An aspartate on a strand of the target, with acidic and aromatic side chains for neighbors, marks this binding site. The target is a polymerase nucleotidyl transferase domain-containing protein from unclassified Deltaproteobacteria, and the binder is a nanobody. All structures and binding outcomes here are computed rather than measured.

Target: MRRMKLEKNVQKLLRVLKKEYHPEKIILFGSLPTGRVTPSSDVDLCIVKKNIPKRYWDRVKELAPILSENTDVGVDYVIWTPEEFNKELSENNFLKEEILKKGKILYECTV

Starting nanobody: QVQLQESGGGLVQPGGSLRLSCAASGTDFGYGFVGWYRQAPGKERELVASITRRGRARYAESVEGRFTISRDNVKNTLYLQMNSLKPEDTAMYYCRDFSSQSWGQGTQVTVSS

Predicted starting complex, target first:
Amino acid sequence: MRRMKLEKNVQKLLRVLKKEYHPEKIILFGSLPTGRVTPSSDVDLCIVKKNIPKRYWDRVKELAPILSENTDVGVDYVIWTPEEFNKELSENNFLKEEILKKGKILYECTV
Amino acid sequence: QVQLQESGGGLVQPGGSLRLSCAASGTDFGYGFVGWYRQAPGKERELVASITRRGRARYAESVEGRFTISRDNVKNTLYLQMNSLKPEDTAMYYCRDFSSQSWGQGTQVTVSS
Repeated sequence: MRRMKLEKNVQKLLRVLKKEYHPEKIILFGSLPTGRVTPSSDVDLCIVKKNIPKRYWDRVKELAPILSENTDVGVDYVIWTPEEFNKELSENNFLKEEILKKGKILYECTV
Repeated sequence: QVQLQESGGGLVQPGGSLRLSCAASGTDFGYGFVGWYRQAPGKERELVASITRRGRARYAESVEGRFTISRDNVKNTLYLQMNSLKPEDTAMYYCRDFSSQSWGQGTQVTVSS
């Protein structure tokens, strides 16, 4: 039940993010791709996007309305530029494992 | 800018407990993931625990069941409760705000008899 609810919300979020936010990459990670879903599980997204504000709060202000209007579960997320994404994963083996190895790329812009 | 300051480290016997704190200053703390890392001498820095703004925690397998991460968004403070400490937990412990990619200066934990 919870897994199916999360999967439904992930597909809805994927559609809306591609249409309205235009990120370069969306990666699902956490409990859903690893199969460790509990009743309290939510969606975890890593969103990579060019040309976003330097101040992180301003990124949240851009994205939060899109997410809140299109989901009925909690969504935790990070929003990084491609440069920040590469730097964080090169310096952080746990995030490399959780996001790249155990996560699932939902979308990656090729052009 | 976010500035991070760890505290609460020290010398403790095996089986003992410590509570680490990470005080943050700045306007952007905690809008993403925050976490605790550790680095033992001669080893790479490894993530020990992370917690989201909504309070969802994850743990490295080596500490699950013994360590508890928590956060106070009002005080901008991140905590790590460490129970059943082992000599293998000896390391410098750092907090990190993933959204701003900030590091603290670290606090030493030494577990020895």

Numbering is sequential along each chain. Each variant is made from, and compared with, the working design, meaning the best so far.

## Positions 28 and 96

Problem: The binder's Asp28 grazes target Arg55, Tyr56 and Trp57, while Arg96 forms a salt bridge with target Glu88. Is it correct that changing Asp28 to Gly and Arg96 to Asn improves predicted binding?

Solution: Incorrect; the variant underperforms. It has no reliable pose, though losing the charge pair is a plausible cause.

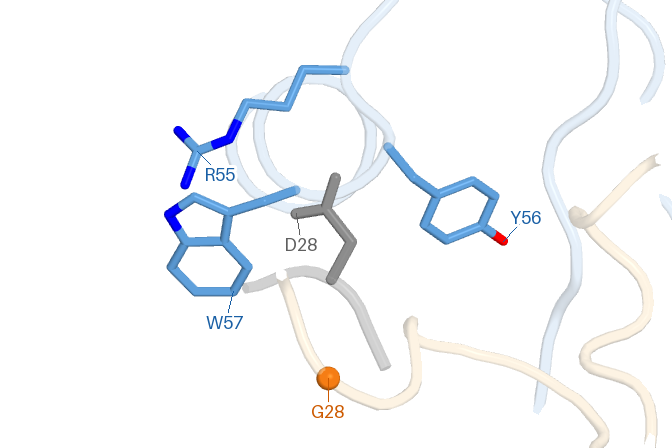
Asp28 to Gly, overlaid on the earlier pose near Arg55, Tyr56 and Trp57, with the old side chain gray, the new orange and target residues blue. The close-ups each come from a single predicted structure, whose polar contacts are dashed; the discussion ignores those that don't recur across predictions.

## Position 100

Problem: Ser100, in CDR3, has no steady target contact. Say whether Ser100 to Ala hurts or helps predicted binding.

Solution: Neither, so serine stays. Alanine also finds no steady partner, which probably explains the tie.

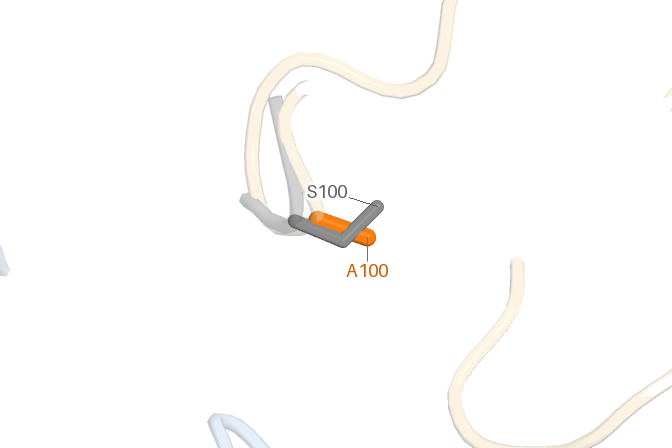
Ser100 to Ala, with no target residue close enough to draw.

## Positions 56 and 96

Problem: Arg56, in CDR2, pairs with target Asp44 and Asp76, and Arg96 with target Glu88. Does changing Arg56 to Lys and Arg96 to Thr undermine the working design?

Solution: Yes, predicted binding falls, and the pose is uncertain. Threonine has no charge, and lysine may span two carboxylates less readily than arginine.

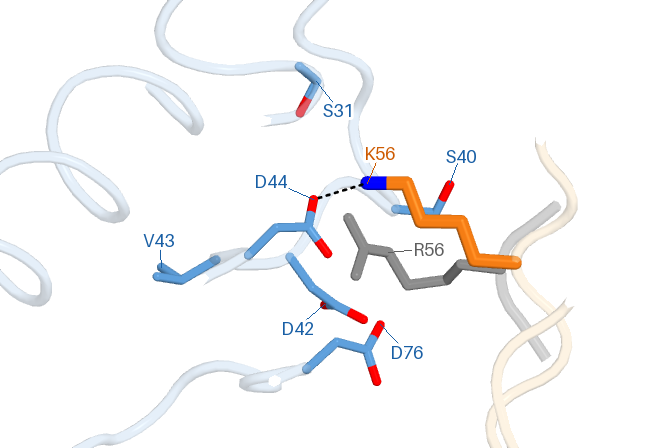
Arg56 to Lys near target Asp42, Asp44 and Asp76.

## Positions 96 and 101

Problem: Arg96 pairs with target Glu88, while Gln101 hydrogen-bonds to that glutamate and the target's Glu84 backbone. Classify predicted binding after Arg96 to His and Gln101 to Arg as increased, decreased or unchanged.

Solution: Essentially unchanged, and neither is kept. His96 only brushes Glu88, but Arg101 forms a salt bridge with Glu84, so one charge pair may replace another.

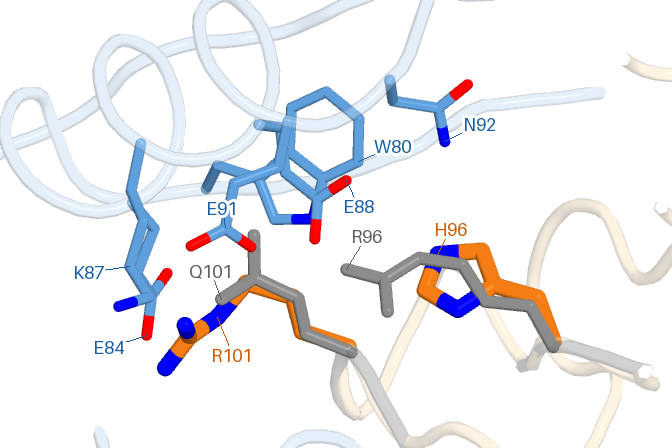
Arg96 to His and Gln101 to Arg near target Glu84, Glu88 and Asn92.

## Positions 57 and 98

Problem: Ala57 has no steady partner, and Phe98 rests against target Leu95. Is a variant with Ala57 to Pro and Phe98 to Leu predicted to outperform the working design?

Solution: No, it is on par and is set aside. Pro57 makes no steady contact, and Leu98 meets target Trp80, apparently an even trade of hydrophobic partners.

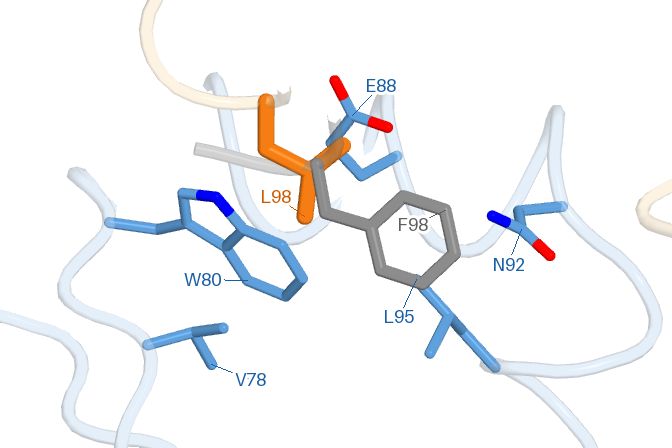
Phe98 to Leu near target Trp80 and Leu95.

## Positions 32 and 56

Problem: Gly32 skims target Tyr56 and Tyr77, while Arg56 bridges target Asp44 and Asp76. Say whether Gly32 to Thr with Arg56 to Pro hurts or helps.

Solution: It hurts predicted binding, leaving no dependable pose. Proline cannot make those salt bridges, and either change could strain its loop.

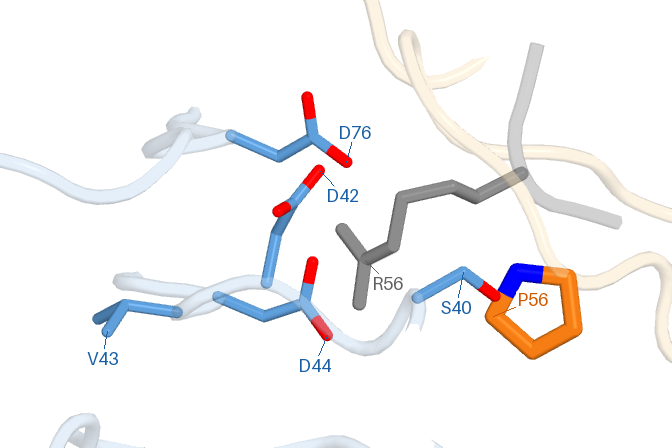
Arg56 to Pro near target Asp42, Asp44 and Asp76.

## Positions 27, 50 and 100

Problem: Thr27 grazes target Arg55, Ser50 grazes target Phe94, and Ser100 lacks a steady partner. Do Thr27 to Asp, Ser50 to Phe and Ser100 to Ala undermine predicted binding?

Solution: No, they build on it, and all three enter the working design. Asp27 forms a salt bridge with Arg55, and Phe50 lies against target Phe94 and Leu95. The charge pair and added hydrophobic burial probably outweigh hydrogen bonds lost by binder Tyr37 and Gln101, since Ala100 alone makes little difference.

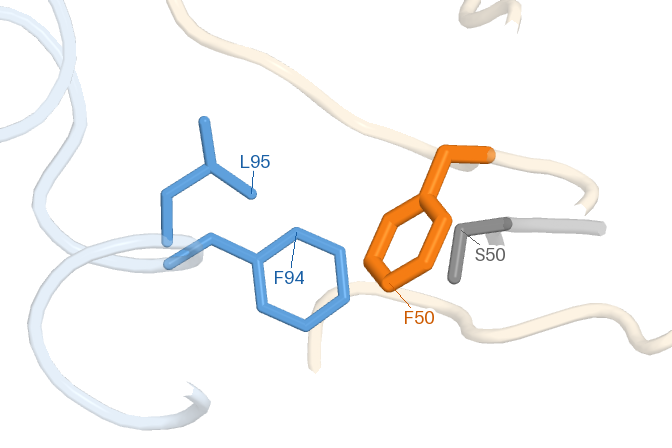
Ser50 to Phe beside target Phe94 and Leu95.

## Positions 31, 52 and 58

Problem: Tyr31 leans on target Trp57, Thr52 hydrogen-bonds to target Asp76, and Arg58 skims several target residues, including Phe94 and Glu98. Classify the effect of Tyr31 to Met, Thr52 to Asn and Arg58 to Ile.

Solution: Predicted binding decreases. With no trustworthy pose, lost aromatic packing and a disturbed hydrogen bond are only suspects.

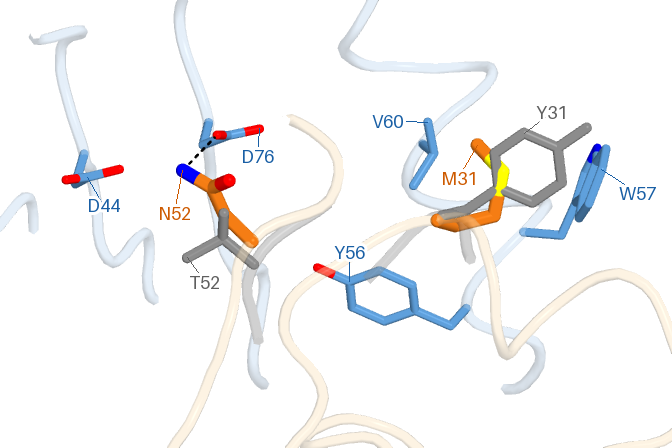
Tyr31 to Met and Thr52 to Asn near target Tyr56, Trp57 and Asp76.

## Positions 58 and 98

Problem: Arg58 touches the target only lightly, and Phe98 sits against target Trp80 and Leu95. Is it correct that Arg58 to Val with Phe98 to Ile outperforms the working design?

Solution: Correct, by a large predicted margin, and both are kept. Val58 nestles against target Phe94 and Glu98, and Ile98 against target Trp80 and Glu88. Binder Asp28 also gains hydrogen bonds to the backbone of target Tyr56 and Trp57. Compact, branched side chains may let the nanobody seat better, though neither change can be credited alone.

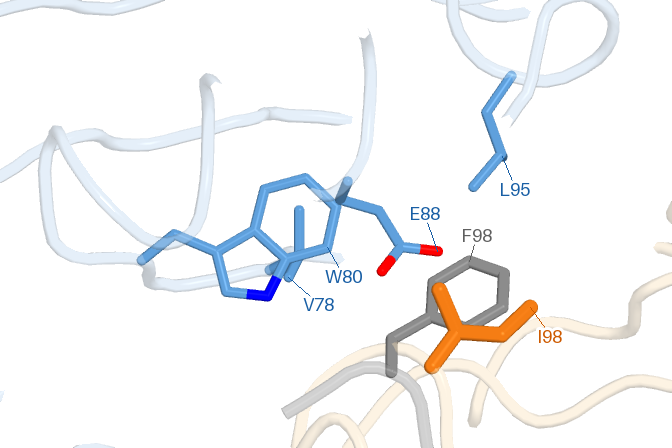
Phe98 to Ile among target Val78, Trp80, Glu88 and Leu95.

## Positions 31 and 98

Problem: Tyr31 contacts target Tyr56 and Trp57, and Ile98 contacts target Trp80 and Glu88. Say whether Tyr31 to Arg with Ile98 to Phe hurts or helps.

Solution: It hurts predicted binding badly. Arg31 retains only Trp57, and Phe98 trades Glu88 for target Leu95. Binder Asp28 swaps its backbone hydrogen bonds for a salt bridge with target Arg55, suggesting a less favorable seating of CDR1.

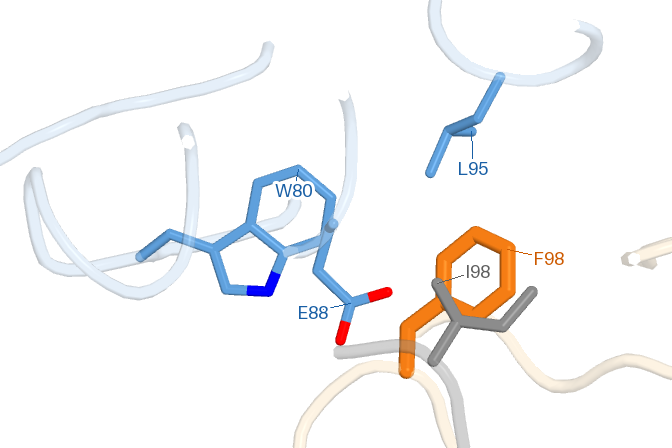
Ile98 to Phe near target Trp80, Glu88 and Leu95.

## Positions 50, 54 and 59

Problem: Phe50 covers target Phe94 and Leu95, Arg54 pairs with target Asp42, and Tyr59 brushes Phe94. Do Phe50 to Ala, Arg54 to Glu and Tyr59 to Leu undermine predicted binding?

Solution: Yes, severely, and no clear pose emerges. Alanine likely leaves the hydrophobic patch uncovered, while glutamate would bring negative charge to an acidic surface.

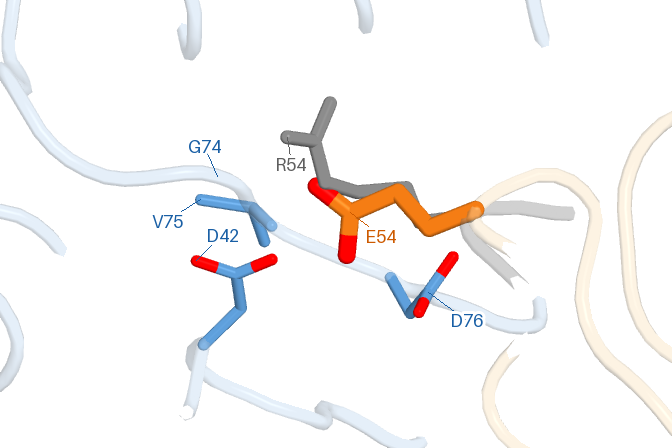
Arg54 to Glu, overlaid on the earlier pose near target Asp42 and Asp76.

## Positions 53, 59 and 99

Problem: The backbones of Arg53 and Ser99 hydrogen-bond to target Asp76 and Trp80, respectively. Ser99 also touches target Tyr56, and Tyr59 grazes target Phe94. Classify the effect of Arg53 to Met, Tyr59 to Gln and Ser99 to Leu.

Solution: Predicted binding decreases sharply. Met53 and Leu99 add packing, but the Trp80 hydrogen bond disappears, as do binder Asp27's salt bridge and Asp28's hold on target Tyr56. The bulkier leucine may nudge CDR1 out of place.

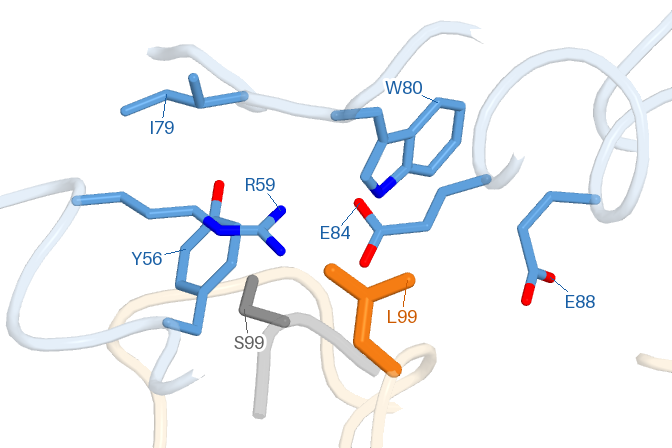
Ser99 to Leu near target Tyr56, Trp80, Glu84 and Glu88, with the old binder overlaid on the new pose.

## Positions 31, 53 and 99

Problem: Tyr31 meets target Tyr56 and Trp57, while Arg53 and Ser99 bond to target Asp76 and Trp80. Is it correct that Tyr31 to Lys, Arg53 to Leu and Ser99 to Val improve predicted binding?

Solution: Incorrect; the variant falls far short, with no settled pose. Losing the ring at 31 or crowding position 99 could be responsible.

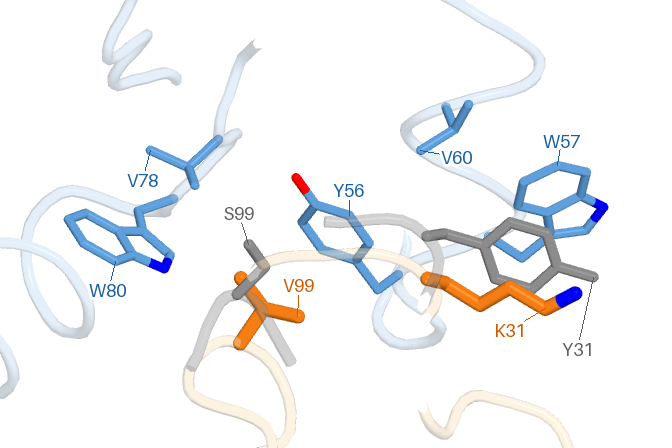
Ser99 to Val and Tyr31 to Lys near target Tyr56, Trp57 and Trp80.

## Position 54

Problem: Arg54 lies along target Gly74, Val75 and Asp76 and forms a salt bridge with target Asp42. Say whether Arg54 to Lys hurts or helps.

Solution: It hurts predicted binding greatly. Lysine keeps the backbone hydrogen bond to Asp76 but loses Asp42 and Gly74. Positive charge alone seems insufficient, and arginine's longer reach and flat guanidinium group probably matter.

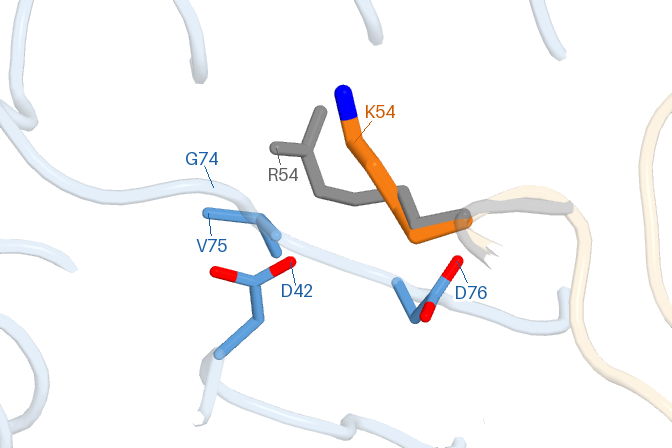
Arg54 to Lys beside target Asp42, Gly74, Val75 and Asp76.

## Positions 31, 98 and 101

Problem: Tyr31 touches target Tyr56 and Trp57, Ile98 touches target Trp80 and Glu88, and Gln101 bonds to target Glu84 and Glu88. Do Tyr31 to Phe, Ile98 to Leu and Gln101 to Glu undermine the working design?

Solution: Yes, modelled binding weakens. Phe31 keeps both partners, but Leu98 shifts to target Leu95, and Glu101 loses steady contact, plausibly repelled by the two glutamates.

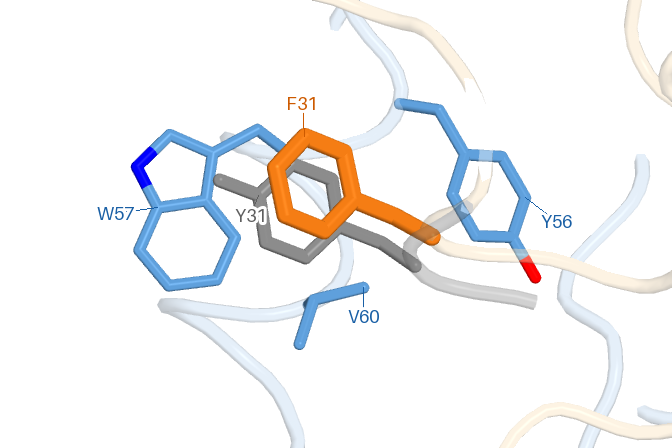
Tyr31 to Phe beside target Tyr56, Trp57 and Val60.

## Positions 33 and 101

Problem: Phe33 presses against target Phe29, Asp76, Tyr77 and Val78, while Gln101 bonds to target Glu84 and Glu88. Classify the effect of Phe33 to His with Gln101 to Tyr.

Solution: Predicted binding drops steeply, and the pose is unresolved. Histidine may be too polar for this spot, or tyrosine too bulky to reproduce glutamine's bonds.

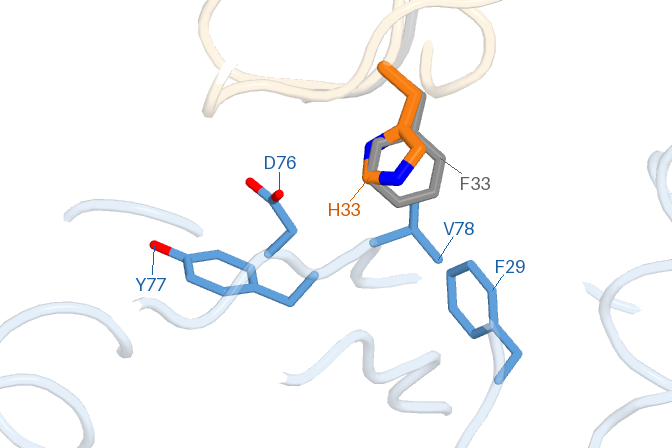
Phe33 to His near target Phe29, Asp76, Tyr77 and Val78.

## Position 33

Problem: Phe33, in CDR1, contacts target Phe29 and the strand from Asp76 to Val78. Is it correct that Phe33 to Leu outperforms the working design?

Solution: Correct; predicted binding improves, and leucine is kept. It only grazes target Phe29 and Leu95, while binder Arg56 gains contact with target Gly30. These contacts do not clearly explain the gain, though a smaller hydrophobic side chain may relieve crowding.

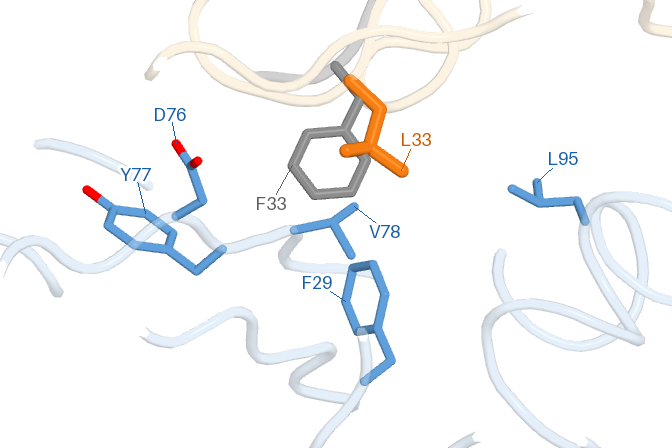
Phe33 to Leu near target Phe29, Tyr77, Val78 and Leu95.

## What the target wants

The Leu33 variant is the best overall, with a confidently modelled interface and far better predicted binding than the start. It also carries Asp27, Phe50, Val58, Ile98 and Ala100.

Final nanobody: QVQLQESGGGLVQPGGSLRLSCAASGDDFGYGLVGWYRQAPGKERELVAFITRRGRAVYAESVEGRFTISRDNVKNTLYLQMNSLKPEDTAMYYCRDISAQSWGQGTQVTVSS

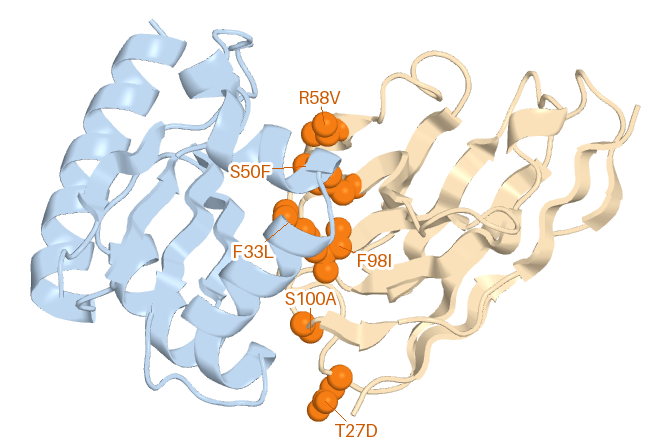
The final complex, with the target pale blue, the binder pale orange and the changed side chains as orange spheres.

The predictions favor arginine at binder positions 54 and 56, facing the target's Asp42, Asp44 and Asp76, with Thr52 adding a hydrogen bond. They favor Phe50 and Val58 over target Phe94, Ile98 against target Trp80, and leucine over phenylalanine at 33. In CDR1, Asp27 complements target Arg55, and an aromatic ring at 31 suits target Tyr56 and Trp57. In CDR3, Arg96 and Gln101 engage the target's helical glutamates, and a small serine fits at 99.

The predictions disfavor even lysine at 54. Less certainly, because these changes come in groups, they argue against acids facing acids, proline at 56, positive charge at 31 and extra bulk at 99.